# Fitting a helical minibinder to a Phytophthora ankyrin repeat domain

The site on this Phytophthora ankyrin repeat-containing domain posed a problem of mixed chemistry: nonpolar side chains lay among arginines, threonines and glutamines. A binder covering such a surface must bury the nonpolar groups without leaving the polar ones deprived of both water and partners.

Target sequence: MSKIFVVKSDECMQGRALVCSAMSSGPDMLEFLSENSSQDSIEQAILEAASAPRFGAVKTMMQRCDQDSLPSICVRAVMRGLVELVKLLIDKVNVQTVDTLLRIAATQGNAEVVKLLLDASTSSMISSAIDFAETSGHAEAVNLLRKRVGVTETMTQDGVTSVAPPTPSKRARLK

Starting binder, 67 residues: NNSERRKKLEKLLMRFIRFFSKIYKALKKALDDTDDDDDKKFIKFLIEKLEKEFVRFALKFMKIMNQ

Here is the predicted structure of the unmutated complex.
């Protein structure tokens, strides 16, 4: 698809071209379309590419995402159960987003996503997520969340002030 | 105070997520159980629309709770 055609197209046509490029075209066209597409179009294309999957295309398009678009992509990824996309995005979003994602995953009973969010970040809202999982009847998610709380309670009871508390295994950045 | 307001918002969020998750699962099951191509397209449209509304509510909640 020529660059002139893309410039003259409306937003709907540009979005379809981006999705098609993400699924079939080489990196030069994908990069050009990503630079010239709306954030809504980039979000849709990322989700389609992640579902295929085509994570090379996902990573290319993520370079053109505004920070304000990432929470929306994360919520959609969690809702769709796209675990690998969540893994790519979790280090790029703030703690409020992570806390909301944990509540969503807990309510849906997606234990793999719950485990990912717990392993990759420190969440201050684990008790709230337990309530969400219990009310929704998801025993595996409850067990994962309570295990994390049990580890925290044990450390608090055994060592009131740990001079060198354990760091997260990934050395994840809190946002 | 703001603590009471946050607790009410948390409960609302839980009810919202549960409501949308139940509808989403029902639509996904209907999609799997449907053979007709036109019916599949309609169900996919409903799933996409539901997903968009869910995202809008989740983002609004994040914004409110960040204030």
């Amino acid at each position: 698809m020529s660059k002139i055609f893309v410039v003259k197209s409306d937003e709907c046509m540009q979005g379809r071209a981006l999705v098609c490029s993400a699924m079939s075209s080489g990196p030069d066209m994908l990069e050009f379309l990503s630079e010239n597409s709306s954030q809504d179009s980039i979000e849709q294309a990322i989700l389609e590419a992640a579902s295929a999957p085509r994570f090379g295309a996902v990573k290319t398009m993520m370079q053109r995402c505004d920070q304000d678009s990432l929470p929306s992509i994360c919520v959609r990824a969690v809702m769709r159960g796209l675990v690998e996309l969540v893994k790519l995005l979790i280090d790029k979003v703030n703690v409020q987003t992570v806390d909301t994602l944990l509540r969503i995953a807990a309510t849906q009973g997606n234990a793999e996503v719950v485990k990912l969010l717990l392993d990759a970040s420190t969440s201050s809202m684990i008790s709230s997520a337990i309530d969400f999982a219990e009310t929704s009847g998801h025993a595996e998610a409850v067990n994962l969340l309570r295990k994390r709380v049990g580890v925290t309670e044990t450390m608090t009871q055994d060592g009131v002030t740990s001079v060198a508390p354990p760091t997260p295994s990934k050395r994840a950045r809190l946002k | 105070n703001n603590s009471e307001r946050r607790k009410k918002l948390e409960k609302l969020l839980m009810r919202f997520i549960r409501f949308f998750s139940k509808i989403y699962k029902a639509l996904k099951k209907a999609l799997d159980d449907t053979d007709d191509d036109d019916d599949k397209k309609f169900i996919k449209f409903l799933i996409e629309k539901l997903e968009k509304e869910f995202v809008r509510f989740a983002l609004k909640f994040m914004k409110i709770m960040n204030q």

At the outset, the binder's first helix lay against target Arg103, Thr107 and Phe132, while its second ran across target Val75, Met79 and Arg80. Every structure and binding outcome described here was computed rather than measured. Each trial applied several swaps to the current lead, the best design up to that point.

## Trial 1: Y24V/F54M

With Y24V/F54M, the binder's predicted hold on the target loosened greatly. Binder Phe54, in the second helix, had rested against target Val75, Met79 and Ile104, while Tyr24, in the first, had grazed target Met79 and Arg80. The variant could not be placed reliably. Removing an aromatic ring from that nonpolar patch was a plausible cause, although neither swap was tested alone. The starting design remained the current lead.

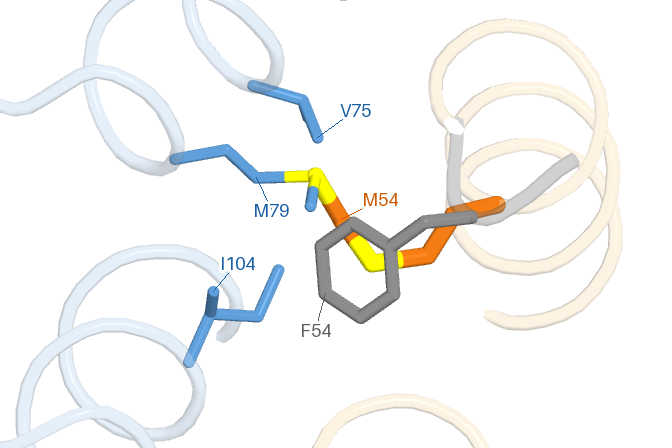
F54M, with the old side chain in gray, the new one in orange, and target Val75, Met79 and Ile104 in blue. Only one of the repeated predictions is pictured each time, with dashes for its possible hydrogen bonds; only those that persist from model to model count as bonds in the text.

## Trial 2: E10I/R18L/E51Y

The modelled grip of the E10I/R18L/E51Y variant weakened sharply. Binder Glu10 and Glu51, one on each helix, had formed salt bridges with target Arg103 and Arg80 respectively, and binder Arg18 had touched target Thr107 and Thr135. No dependable pose emerged. Uncharged replacements could not preserve either bridge, which probably contributed.

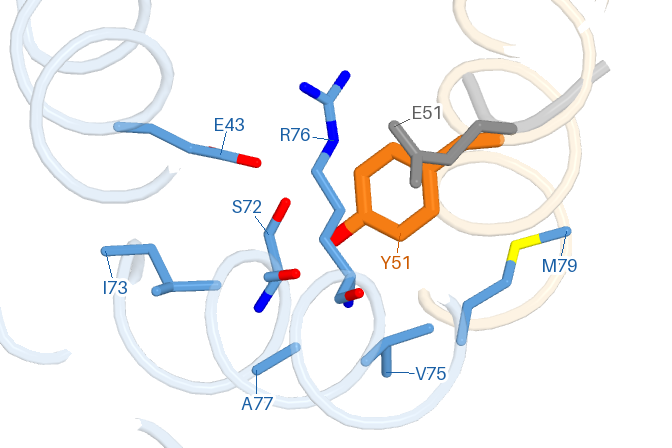
E51Y laid onto the earlier pose, near target Val75, Arg76 and Met79.

## Trial 3: Y24W/M62H

Introduced into the binder, Y24W/M62H improved the predicted affinity. Binder Trp24 settled against target Met79 and Arg80, which tyrosine had scarcely reached. Its broad indole ring plausibly suited both the methionine and the flat guanidinium group of the arginine. Near the end of the second helix, His62 met target Gln96, whereas Met62 had contacted target Thr97 and Thr100.

Elsewhere, binder Lys52 gained a salt bridge to target Asp40, while binder Ala58 and Asn66 lost their contacts with target Val75 and Gln96 respectively. Neither swap could be credited separately, and both were carried into the current lead.

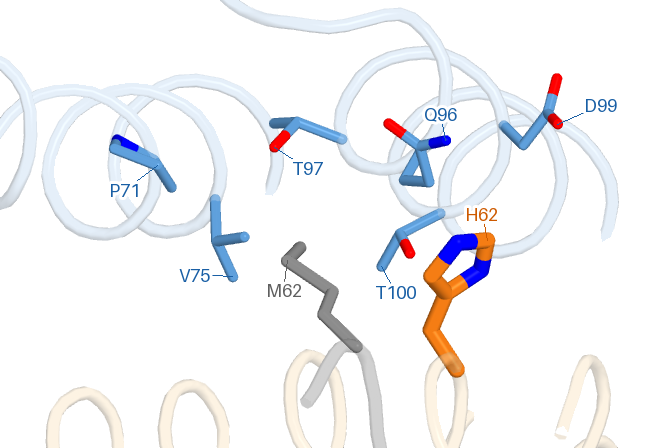
M62H beside target Gln96, Thr97 and Thr100.

## Trial 4: E4Y/R18T/W24M

In silico, the affinity of E4Y/R18T/W24M declined relative to the current lead. Binder Arg18 had hydrogen-bonded to target Ser136 and the backbone of Thr135, but the shorter threonine only brushed the surface. Binder Met24 lost the tryptophan's packing against target Met79 and Arg80. Position 4 made no lasting contact in either form, so the two other first-helix swaps were the likelier causes.

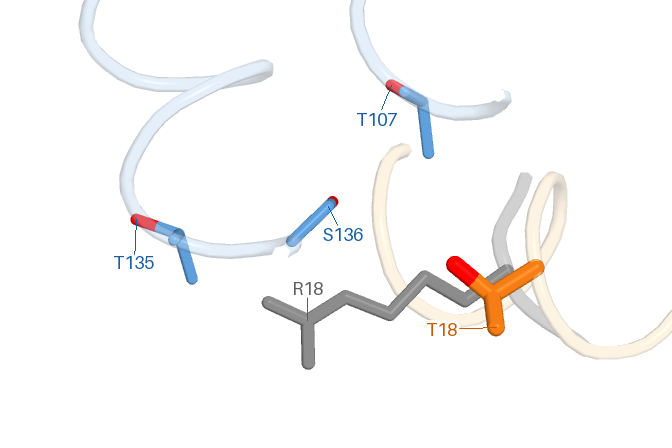
R18T beside target Thr107, Thr135 and Ser136.

## Trial 5: S3A/E48R/E51D

S3A/E48R/E51D yielded a binder predicted to grip far less firmly. In the current lead, Glu51 bridged target Arg76 and Arg80 and lay against Met79. Aspartate, one methylene shorter, lost the Arg76 bridge and the Met79 contact. Binder Arg48 reached target Gln44 but brought positive charge toward the arginines, while position 3 stayed off the interface. Shorter reach, repulsion or both may have been responsible.

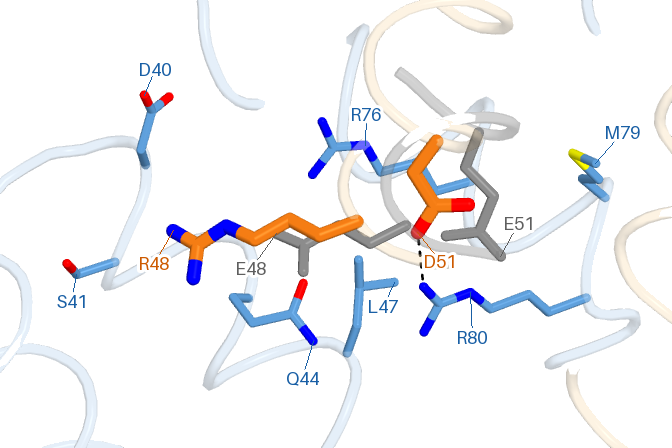
E51D and E48R with target Gln44, Arg76, Met79 and Arg80.

## Trial 6: I17T/E48W/L59V

For I17T/E48W/L59V, computed binding was much lower. Binder Ile17, in the first helix, had nestled among target Arg103, Ile104, Thr107 and Phe132, and the smaller, more polar threonine retained only Ile104 and Thr107. In the second helix, Val59 lost leucine's contact with target Pro71, Trp48 leaned on target Gln44 and Arg76, and the whole pose shifted. The added aromatic contact apparently could not offset the lost packing.

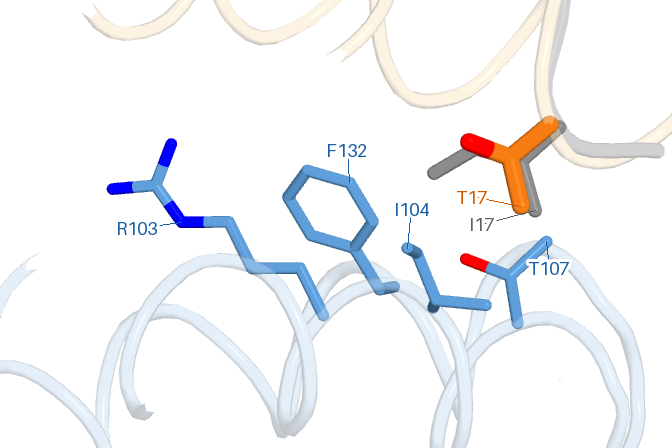
I17T among target Arg103, Ile104, Thr107 and Phe132.

## Trial 7: I17A/E51K/F54A

With I17A/E51K/F54A, the modelled hold loosened drastically. The alanines cut back the binder's nonpolar side chains on either side of target Ile104, and lysine reversed the charge facing target Arg76 and Arg80. The binder moved to a different surface, around target Met29, Phe32 and Asn36, suggesting that it no longer complemented the original site.

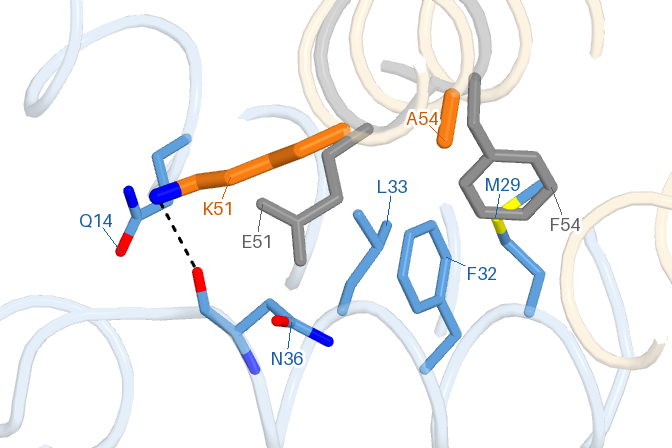
E51K and F54A, with the old binder laid onto the new pose, near target Gln14, Met29, Phe32 and Asn36.

## Trial 8: E51D/F54N

The predicted grip of the E51D/F54N variant slackened severely. No trustworthy pose was available, so only the former contacts could suggest why. Binder Asp51 had less reach toward the target's arginine pair, and Asn54 offered a polar amide where phenylalanine had covered target Val75, Met79 and Ile104. Such a patch provides little hydrogen bonding to repay an amide for shedding water.

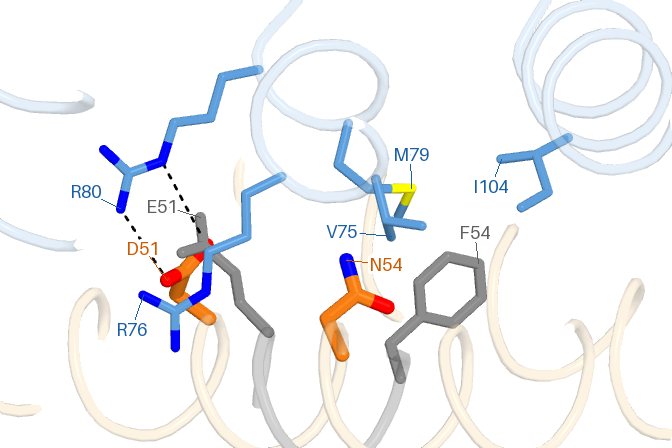
E51D and F54N with target Val75, Arg76, Met79, Arg80 and Ile104.

## Trial 9: M14K/S21V/A58I

Once introduced, M14K/S21V/A58I gave a higher predicted affinity. In the first helix, Lys14 preserved methionine's packing against target Phe132 and Thr135, adding a salt bridge to Asp131 and a hydrogen bond to Thr135. Lysine can do both jobs because its charge caps a hydrocarbon chain. Binder Val21 engaged target Thr107 and Gln108, where serine had made only glancing contact, and Ile58 in the second helix reached target Val75 and Thr100. Both larger side chains probably filled unused space.

The pose shifted: binder Lys25 gained a hydrogen bond to the backbone of target Gln108, while contacts including the bridge from binder Lys52 to target Asp40 disappeared. All three swaps entered the current lead, their individual shares unresolved.

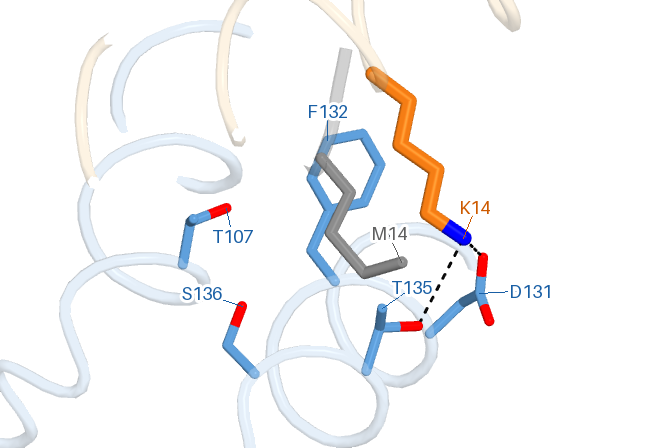
M14K beside target Asp131, Phe132 and Thr135.

## Trial 10: L12I/L59K

In silico, the affinity of L12I/L59K was on par with the current lead. Binder position 12 had no stable target contact before or after. Binder Leu59 had rested on target Asp68, and lysine barely reached that residue, forming no salt bridge despite its opposite charge. Position 59 thus appeared tolerant in this pose, and neither swap was kept.

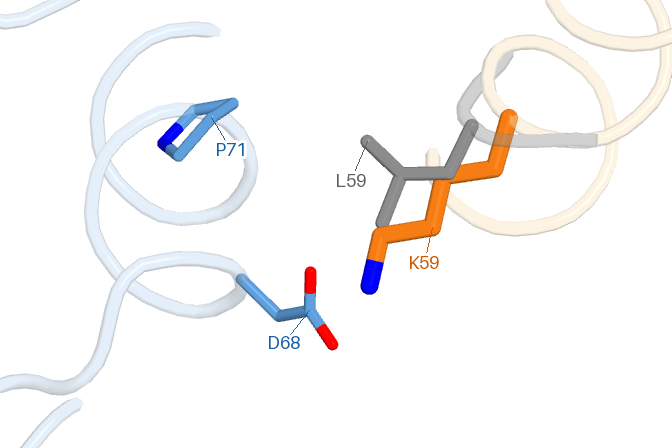
L59K near target Asp68 and Pro71.

## Trial 11: I17V/I58H

I17V/I58H produced a binder expected to grip less firmly than the current lead. Binder Val17 still touched target Thr107 and Phe132 but no longer reached Ile104. Binder His58 hydrogen-bonded to target Thr100 while giving up Val75. Both swaps withdrew packing from the nonpolar patch, and the new hydrogen bond seemingly did not compensate.

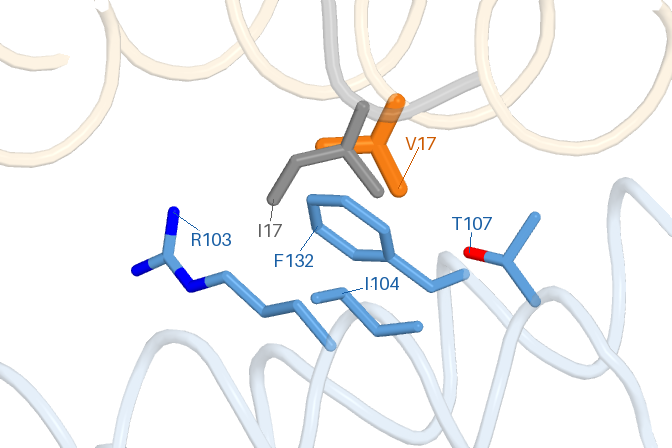
I17V with target Ile104, Thr107 and Phe132.

## Trial 12: R18M/E48N/F57K

For R18M/E48N/F57K, predicted binding held steady. Binder Met18 lay against target Thr135 as arginine had, suggesting that this contact needed no charge. Binder Asn48 formed hydrogen bonds to target Arg76 and Arg80, where glutamate had been only loosely engaged, without evident net benefit. Position 57 stayed clear of the target, and the current lead was retained.

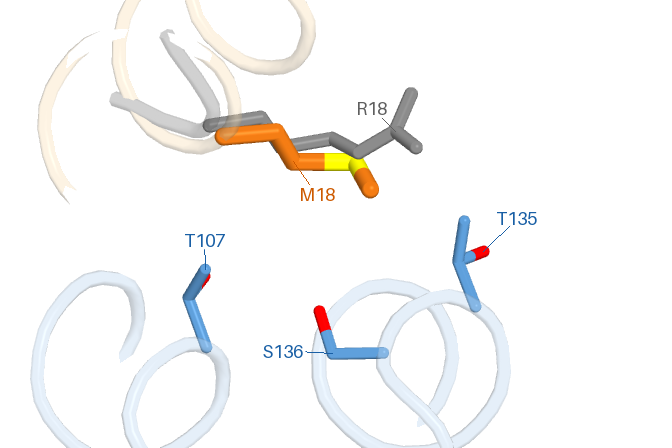
R18M near target Thr107, Thr135 and Ser136.

## Trial 13: E10Q/E48D

With E10Q/E48D, the computed hold was essentially unchanged. Binder Gln10 replaced a salt bridge to target Arg103 with a hydrogen bond, while binder Asp48 gained a bridge to target Arg76. The effects may have cancelled, or both may have been small. Neither swap was adopted.

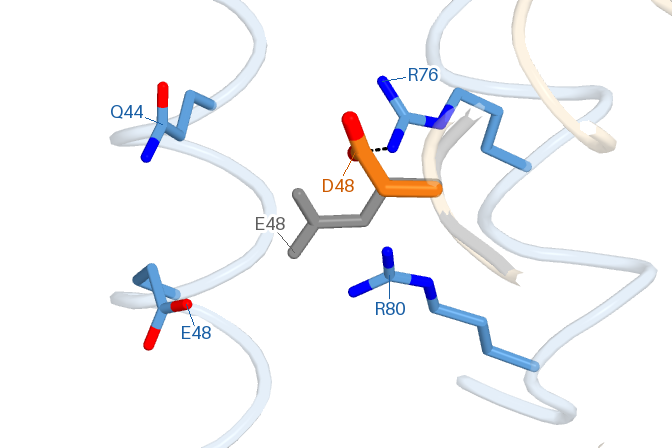
Binder swap E48D near target Gln44, Arg76 and Arg80.

## Trial 14: E48Q/I58P

The modelled grip of the E48Q/I58P variant loosened. Binder Gln48 lay against target Gln44, and Pro58 exchanged isoleucine's packing for a backbone hydrogen bond to target Thr100. Although some contacts formed elsewhere, binder Phe54 parted from target Val75, and binder Ile17 from target Phe132. Proline lacks the amide hydrogen used in helical bonding, so distortion of the second helix could explain these wider losses.

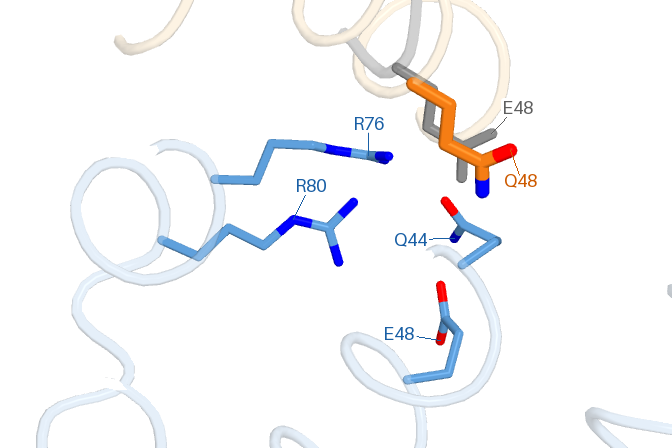
Binder swap E48Q near target Gln44, Arg76 and Arg80.

## Trial 15: E51K/N66D

Introduced into the binder, E51K/N66D severely compromised the predicted affinity. Binder Glu51 had paired with target Arg76 and Arg80, and Asn66, near the binder's C terminus, had hydrogen-bonded to target Gln96. The variant found no convincing placement. Repulsion between lysine and the arginines was the likeliest explanation, though N66D could have contributed.

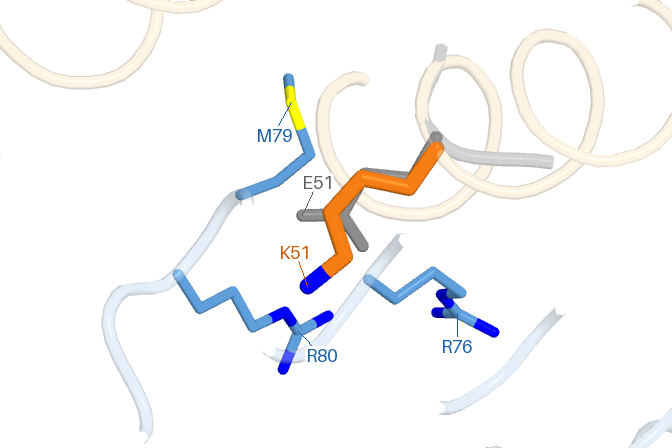
E51K laid onto the earlier pose, beside target Arg76, Met79 and Arg80.

## Trial 16: K14M/W24Q/H62A

In silico, the affinity of K14M/W24Q/H62A fell below that of the current lead. Binder Met14 maintained packing but lost the polar bonds to target Asp131 and Thr135. Binder Gln24 traded tryptophan's broad contact for a hydrogen bond to the backbone of target Met79. Binder Ala62 only skimmed target Gln96 and Thr100, which histidine had engaged. Any of these losses could have mattered, and the swaps were discarded.

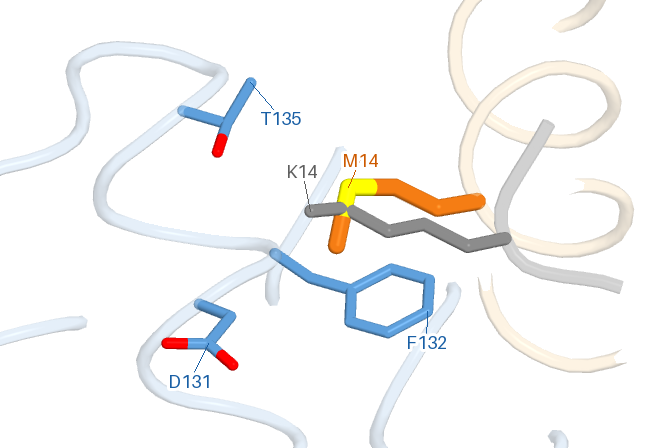
K14M beside target Asp131, Phe132 and Thr135.

## What the target asks of a binder

The best design came from trial 9 and carried M14K/S21V/Y24W/A58I/M62H. It was predicted to bind far better than the starting design, with a confidently modelled interface.

Final binder: NNSERRKKLEKLLKRFIRFFVKIWKALKKALDDTDDDDDKKFIKFLIEKLEKEFVRFILKFHKIMNQ

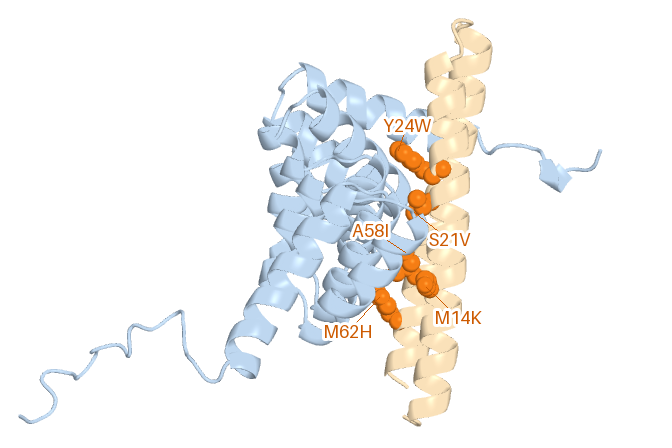
The final complex, with the target in pale blue, the binder in pale orange and the side chains that differ from the start as orange spheres.

The predictions favored a well-filled nonpolar centre, with binder Ile17, Phe54 and Ile58 covering target Val75, Met79, Ile104 and Phe132. Binder Val21 extended this packing over target Thr107 and Gln108, and the large ring of Trp24 over target Met79 and Arg80. Around the centre, they favored long side chains of complementary charge: binder Glu51 against target Arg76 and Arg80, and binder Lys14 against target Asp131. Binder His62 supplied a polar partner for target Thr100. Binder positions 10, 12, 18, 48, 57 and 59 each tolerated at least one replacement.

The predictions argued against shrinking the central side chains or making them polar, putting proline in the second helix, and shortening, neutralizing or reversing the charge of binder Glu51. Every variant altered at binder position 51 or 54 fared far worse. Because swaps always came in groups, these preferences remained inferences from recurring patterns.